The target is a DUF1573 domain-containing protein from Flavobacteriaceae.

Target sequence: MIRKGFILLGAMSLVLFTSCKDDASKKIKSENVAQAAERDAQSKNFAAMTFDKTEHDFGTINEGDQVETKFTFTNTGSSPLLISNIKGSCGCTVPNDWPREPIAPGEKGEFTVKYNSTNKPNLKTNTVTVTANTEKGREMVRIKAFATPNPELEAKRAKAKADREARMKAQQEAQKAAAAKSGNDGHNH

Starting minibinder sequence: MSKKEKLMKKFERLMSMFDGPNMDKLIKEAGGKKNVKEVRKKINKMFEAGRKGDVEKFKKIVEEIKDEISEKMYEFFLWMLERLKKIQ

The two are predicted to dock like this:
């Protein structure tokens, strides 16, 4: 194969190649045991997402707060990583900022997860699912937060619960009263 | 199932990732708005060649669309081509 027009200064190229020999020397020394492991990893041919964190704890927040975090990952597989979707469970949104382009082996990516704690008091845990060409096909990270209940909303929830319980109790008492009257009237002893 | 059949199923999974509603957006962001449907048709033909094991047709189409997709997407399709070659 002949490439015309690419006559470069050969002397400068030879000097640069000296640095490459040191890297090749280290690779050769590490080949004794790791070569079989490298072949095994390459034979799987999946991308792999390795996250810096697989869970984010927002700690204690106030109900109604909107908080966000970024999940950073590296493609630690031997194949380019393609993400086809990222979806969060209830209350979580994933902005359209996640990488659409393939991510080469060894390269990093990130995505943002936003959490709206309105009407989600106390401890909540939510999952974010990444659909990608990994071995599992889906990768998961989690967020959690303890949202201190808004006092007005908490009072409303407590009142609604008390009202519901009172209606159930009244219904139970009316049913008991109806049953007792029917049974007593029927028997007259 | 044979090793070749297992590898082809994995290759099918790679191709199916381009069936989603986000694929048109990916093509549009990489290559330009007015050519999305034409590029998608070429990608579909490339994938049909892949299902048939037709390495030469797959390669031909990758080169035909090289300038209509991003460099990273072109490299991804070249990577898919190399996998298809190894399966055959």
């Amino acid at each position: 194969m002949i490439r015309k027009g690419f006559i470069l200064l050969g002397a400068m190229s030879l000097v640069l190649f000296t640095s490459c020999k040191d890297d090749a020397s280290k690779k050769i020394k590490s080949e004794n045991v790791a070569q079989a492991a490298e072949r095994d990893a390459q034979s799987k041919n999946f991308a792999a997402m390795t996250f810096d964190k697989t869970e984010h704890d927002f700690g204690t927040i106030n109900e109604g707060d909107q908080v966000e975090t970024k999940f950073t990952f590296t493609n630690t597989g031997s194949s380019p990583l393609l993400i086809s979707n990222i979806k969060g469970s209830c209350g979580c949104t994933v902005p359209n900022d996640w990488p659409r382009e393939p991510i080469a082996p060894g390269e990093k990516g990130e995505f943002t997860v936003k959490y709206n704690s309105t009407n989600k008091p106390n401890l909540k845990t939510n999952t974010v699912t990444v659909t990608a060409n990994t071995e599992k096909g889906r990768e998961m990270v989690r967020i959690k937060a303890f949202a201190t209940p808004n006092p007005e909303l908490e009072a409303k929830r407590a009142k609604a619960k008390a009202d519901r319980e009172a209606r159930m109790k009244a219904q139970q008492e009316a049913q008991k009263a109806a049953a007792a009257k029917s049974g007593n009237d029927g028997h007259n002893h | 199932m044979s090793k070749k059949e297992k590898l082809m199923k994995k290759f099918e999974r790679l191709m199916s990732m381009f069936d989603g509603p986000n694929m048109d957006k990916l093509i549009k962001e990489a290559g330009g708005k007015k050519n999305v449907k034409e590029v998608r048709k070429k990608i579909n033909k490339m994938f049909e060649a892949g299902r048939k094991g037709d390495v030469e047709k797959f390669k031909k189409i990758v080169e035909e669309i090289k300038d209509e997709i991003s460099e990273k997407m072109y490299e991804f399709f070249l990577w898919m081509l190399e996998r298809l070659k190894k399966i055959q």

All structures here are computed, and their effects on binding are predicted rather than measured.

## Trial 1

Binder F18 rests against target L82, while binder E29 grazes target R100. What does F18Y+E29R do?

Prediction: The pair is predicted to be deleterious, and the starting design stays. No reliable bound arrangement emerges. A hydroxyl beside leucine or a positive charge near R100 could be responsible.

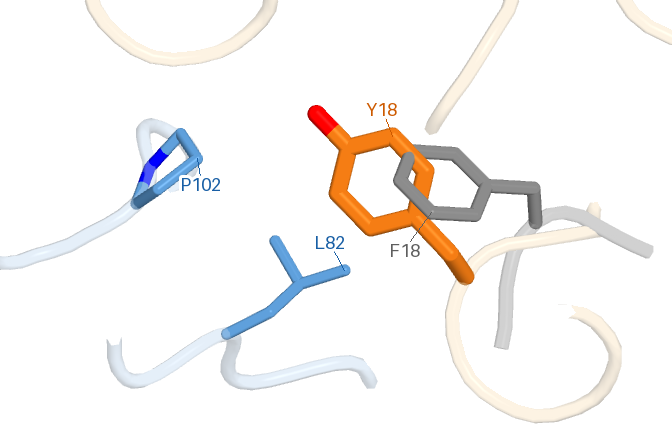
F18Y overlaid on the earlier pose near target L82 and P102, with the old side chain gray, the new one orange and target residues blue. The close-ups each come from a single predicted structure, whose polar contacts are dashed; the text goes by what most predictions agree on, which may be fewer bonds.

## Trial 2

Binder L26 lies against target R100. How does the bulkier L26Y fare?

Prediction: The substitution is predicted to be neutral and is not kept. Tyrosine makes no consistent target contact, suggesting that the leucine contact contributes little.

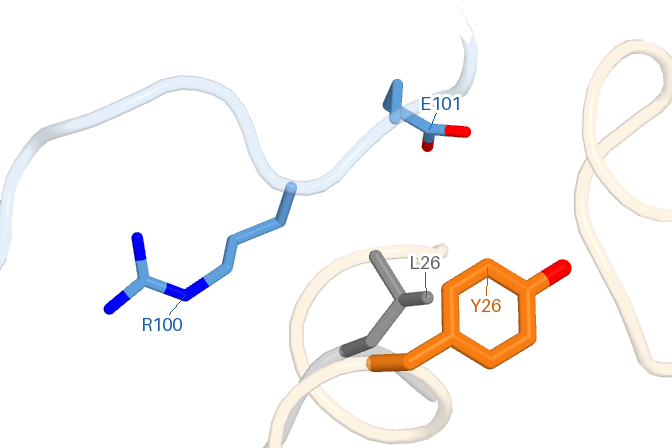
L26Y beside target R100 and E101.

## Trial 3

Binder R83 contacts target N45. What follows from the shorter, uncharged R83N?

Prediction: This variant is predicted to bind better and becomes the best design so far. N83 only brushes target Q42, but binder R13 gains a hydrogen bond to the backbone of target T134. Removing arginine may let the binder settle differently.

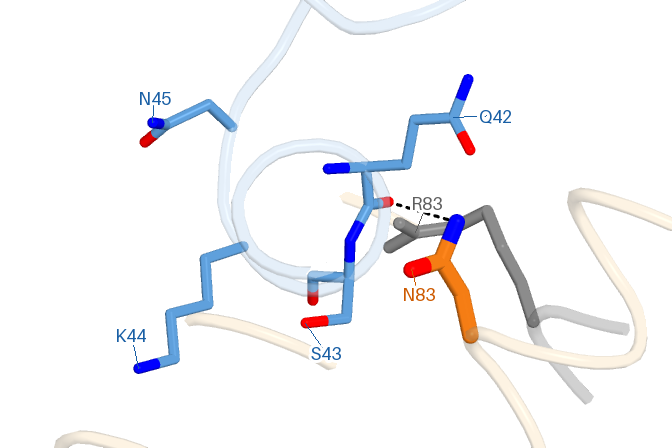
R83N with target Q42, S43, K44 and N45.

## Trial 4

Binder F76 packs against target P80, L82 and P102. What is the effect of F76I?

Prediction: The variant is predicted to bind far worse and is dropped. Its placement on the target is uncertain. Isoleucine is also hydrophobic, but probably cannot span these residues as a flat ring does.

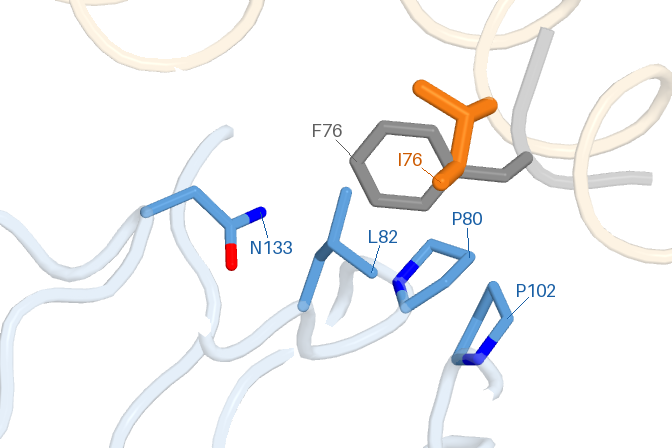
F76I among target P80, L82, P102 and N133.

## Trial 5

Binder R13 hydrogen-bonds to the backbone of target T134 and E135, and binder F76 covers target P80, L82 and P102. What about R13K+F76I?

Prediction: This is a far poorer predicted binder than the best design so far, with no dependable pose. F76I alone carries a large penalty, so the part lysine plays is unclear.

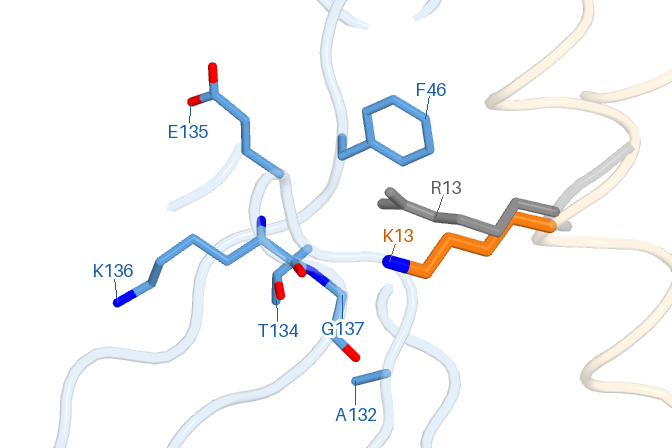
R13K overlaid on the earlier pose near target T134, E135 and G137.

## Trial 6

Binder K72 makes only light contact with target E101 and P102. How does K72F compare?

Prediction: It is predicted to be strongly deleterious, so lysine stays. The variant cannot be placed with confidence. Losing a positive charge near acidic E101 may matter more than the light contact suggests.

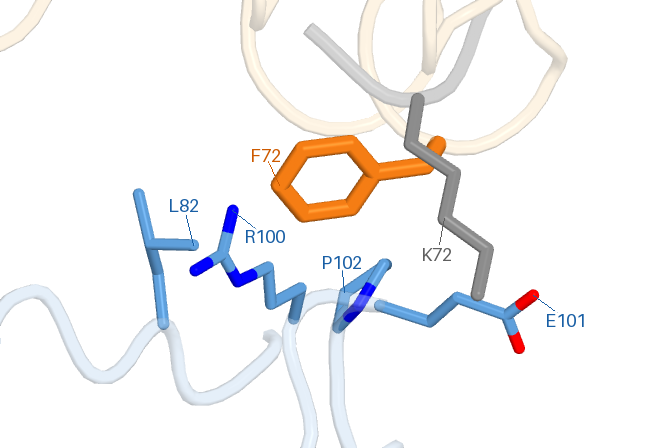
K72F near target L82, R100, E101 and P102.

## Trial 7

Binder K72 skims target E101 and P102, while binder F76 sits on target P80, L82 and P102. What does K72R+F76Y do?

Prediction: The variant is a better predicted binder, and both substitutions carry forward. R72 packs against target P102, hydrogen-bonds to its backbone and forms a salt bridge with target E107. Y76 contacts target L82, P102 and N133. Binder W79 gains packing on target F46 and hydrogen bonds to target S79 and the N45 backbone. Keeping the charge and the ring while extending their reach may help, though neither substitution can be credited alone.

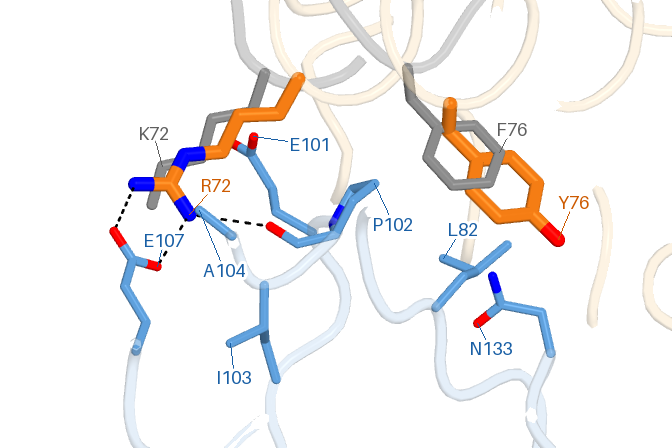
K72R+F76Y with target L82, P102, E107 and N133.

## Trial 8

Binder L26 leans on target R100. What happens with the more flexible L26M?

Prediction: The variant is predicted to bind about as well as the best design so far, which keeps leucine. Methionine just reaches target I83 and R100, consistent with a peripheral position.

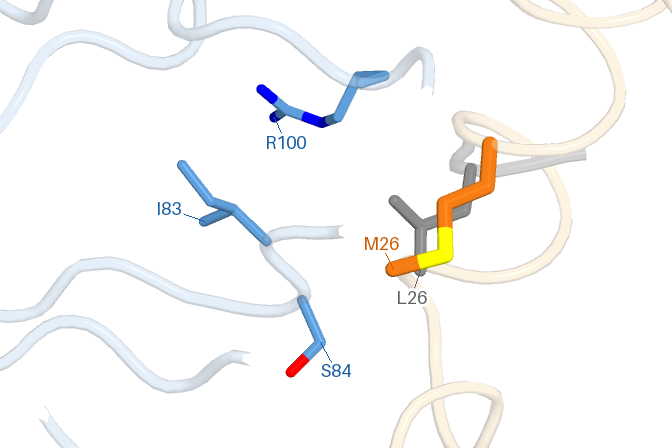
L26M near target I83, S84 and R100.

## Trial 9

Binder N83 now has no lasting contact with the target. What does N83F change?

Prediction: The substitution is predicted to be beneficial and joins the best design so far. F83 packs against target F46, while binder K86 loses a hydrogen bond to target N45. Contact between the two aromatic side chains probably outweighs that loss.

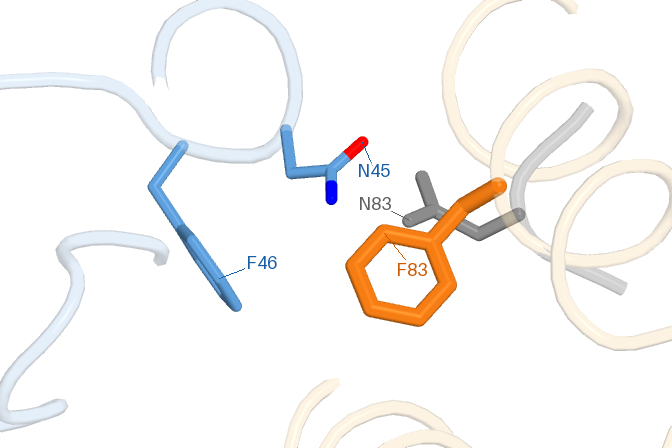
N83F beside target N45 and F46.

## Trial 10

Binder M17 nestles against target L82, S84, A132 and N133. How does M17T fare?

Prediction: The variant is predicted to bind far worse, so methionine stays. Threonine retains only a glancing contact with target S84. It is probably too short and polar to fill the space methionine occupies.

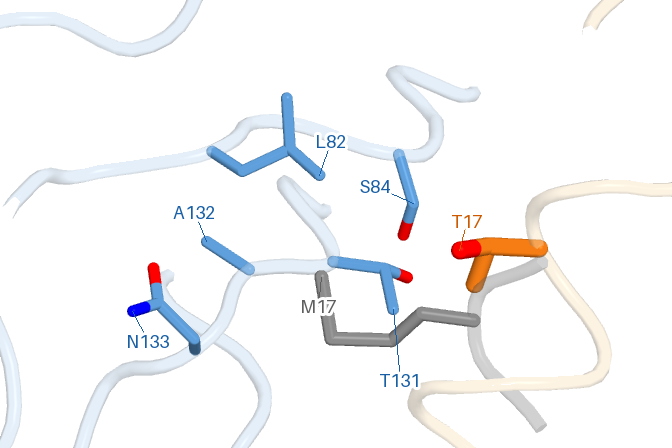
M17T among target L82, S84, A132 and N133.

## Trial 11

Binder R72 engages target P102 and E107, and binder Y76 meets target L82, P102 and N133. What comes of R72D+Y76L?

Prediction: The pair is predicted to be strongly deleterious and is discarded. No trustworthy pose results. Aspartate may repel target E107, and leucine lacks the broad ring, but this trial cannot separate the two effects.

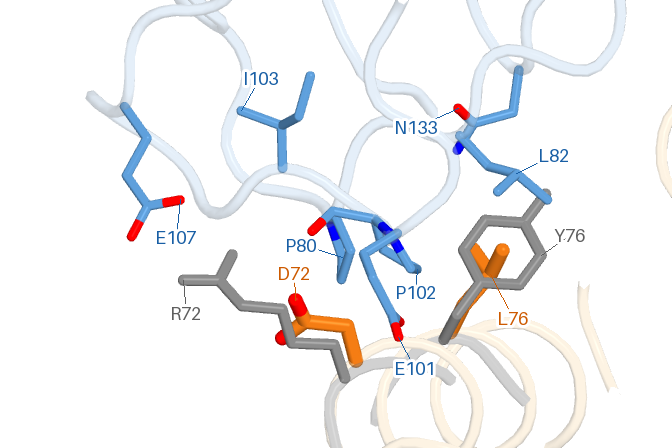
R72D+Y76L overlaid on the earlier pose near target L82, P102, E107 and N133.

## Trial 12

Binder M73 touches target P102, while binder W79 contacts target N45, F46, S79, P80 and N133. What is the effect of M73Y+W79T?

Prediction: This is a far poorer predicted binder, and neither substitution is kept. Y73 packs against target L82, E101 and P102 and hydrogen-bonds to the R100 backbone. T79 retains only target P80, binder Y76 loses target N133, and binder F83 loses target F46. Removing tryptophan plausibly costs more than the new contacts supply, although neither change is tested alone.

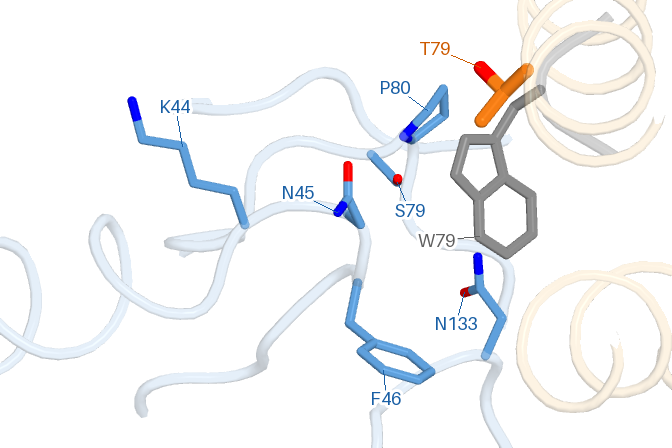
W79T with target N45, F46, S79, P80 and N133.

## Trial 13

Binder M17 sits against target L82, S84, A132 and N133, and binder K86 grazes target K44. What about M17W+K86M?

Prediction: The variant is predicted to bind far worse and is set aside. Its bound position is unresolved. Tryptophan may be too bulky for the methionine site, though K86M could also contribute.

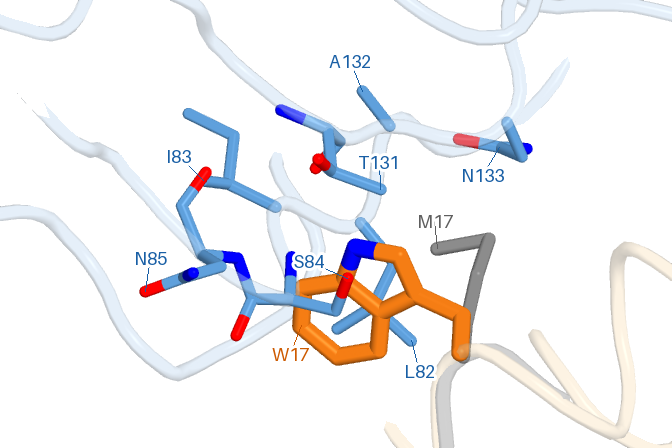
M17W overlaid on the earlier pose near target L82, S84, A132 and N133.

## Trial 14

Binder R13 hydrogen-bonds to the target backbone at T134 and E135 and touches G137, while binder E75 brushes target P80. How does R13I+E75Q compare?

Prediction: It is a poorer predicted binder than the best design so far. Q75 still brushes target P80, but I13 holds no stable contact. The likelier cause is that an isoleucine side chain cannot donate hydrogen bonds.

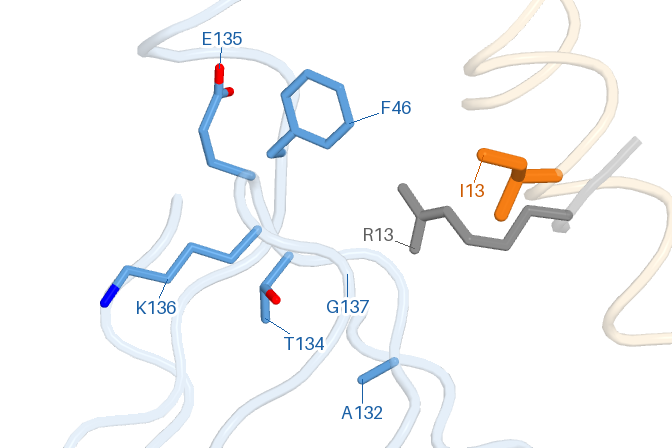
R13I near target F46, T134, E135 and G137.

## Trial 15

Binder R13 reaches target T134, E135 and G137. What does R13K do on its own?

Prediction: The substitution is predicted to be deleterious, so arginine stays. Lysine makes no persistent target contact. Charge alone seems insufficient, perhaps because arginine's forked tip can bridge backbone carbonyls more readily.

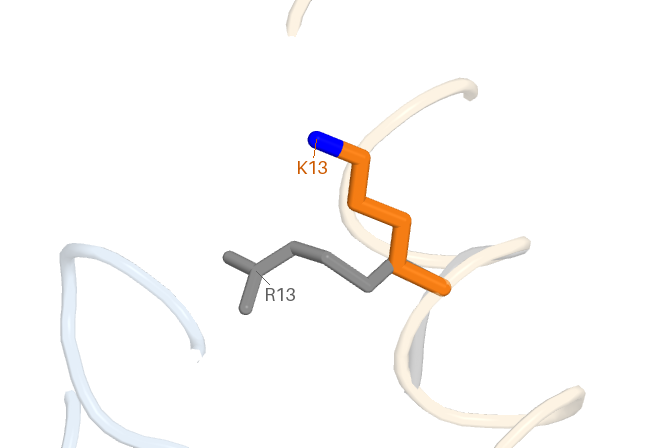
R13K with the old binder overlaid on the new pose, and no target residue close enough to draw.

## Trial 16

Binder F83, in a helix, rests on target F46. What follows from F83P?

Prediction: The variant is predicted to bind far worse and is dropped. Proline loses the contact with F46 and, lacking a backbone amide hydrogen, may also distort the helix that carries binder Y76 and W79.

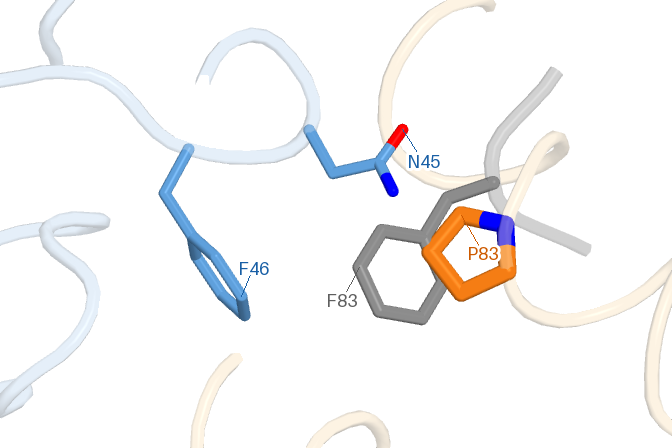
F83P beside target N45 and F46.

## Trial 17

In the best design so far, binder L26 only skims target R100. What does L26I do?

Prediction: The substitution is predicted to be neutral and is not adopted. Isoleucine lightly touches target L82 and R100, again suggesting that little depends on this position.

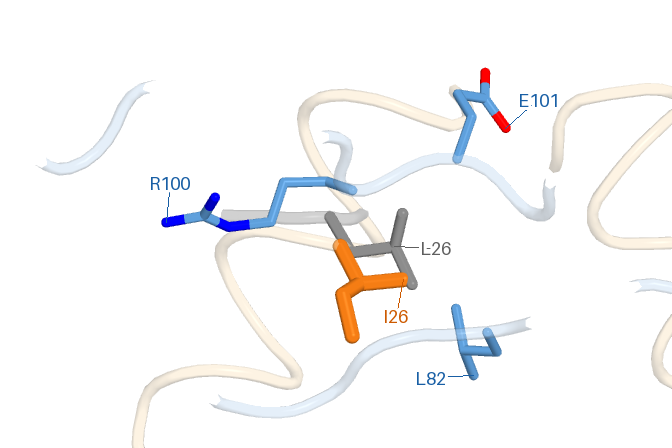
L26I near target L82, R100 and E101.

## What the predictions favor

The overall best design carries K72R+F76Y+R83F, with position 83 reached by way of asparagine. It is predicted to bind far better than the start, and its interface is modelled with confidence.

Final sequence: MSKKEKLMKKFERLMSMFDGPNMDKLIKEAGGKKNVKEVRKKINKMFEAGRKGDVEKFKKIVEEIKDEISERMYEYFLWMLEFLKKIQ

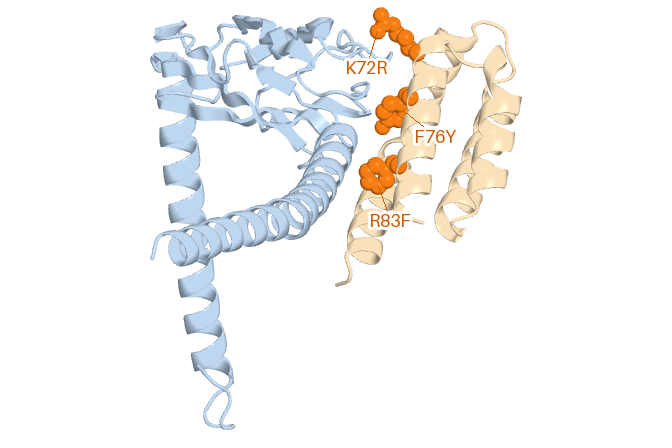
The final complex, with the target pale blue, the binder pale orange and the side chains changed by K72R+F76Y+R83F as orange spheres.

The predictions favor a row of aromatic side chains along one binder helix: Y76 on target L82, P102 and N133, W79 packing and hydrogen-bonding around target N45, F46, S79 and P80, and F83 on target F46. From another helix, binder M17 supplies a flexible hydrophobic side chain against target L82, S84, A132 and N133.

Two binder arginines add polar anchors, R13 to the backbone of target T134 and E135, and R72 to target E107 and the P102 backbone. Binder position 26 tolerates tyrosine, methionine and isoleucine without predicted gain.

In the binder, the predictions argue against lysine at 13, threonine at 17, phenylalanine at 72, isoleucine at 76 and proline at 83. With less certainty, because the evidence comes from paired substitutions, they also disfavor isoleucine at 13, tryptophan at 17, an acid at 72, leucine at 76, a small residue at 79, and F18Y+E29R.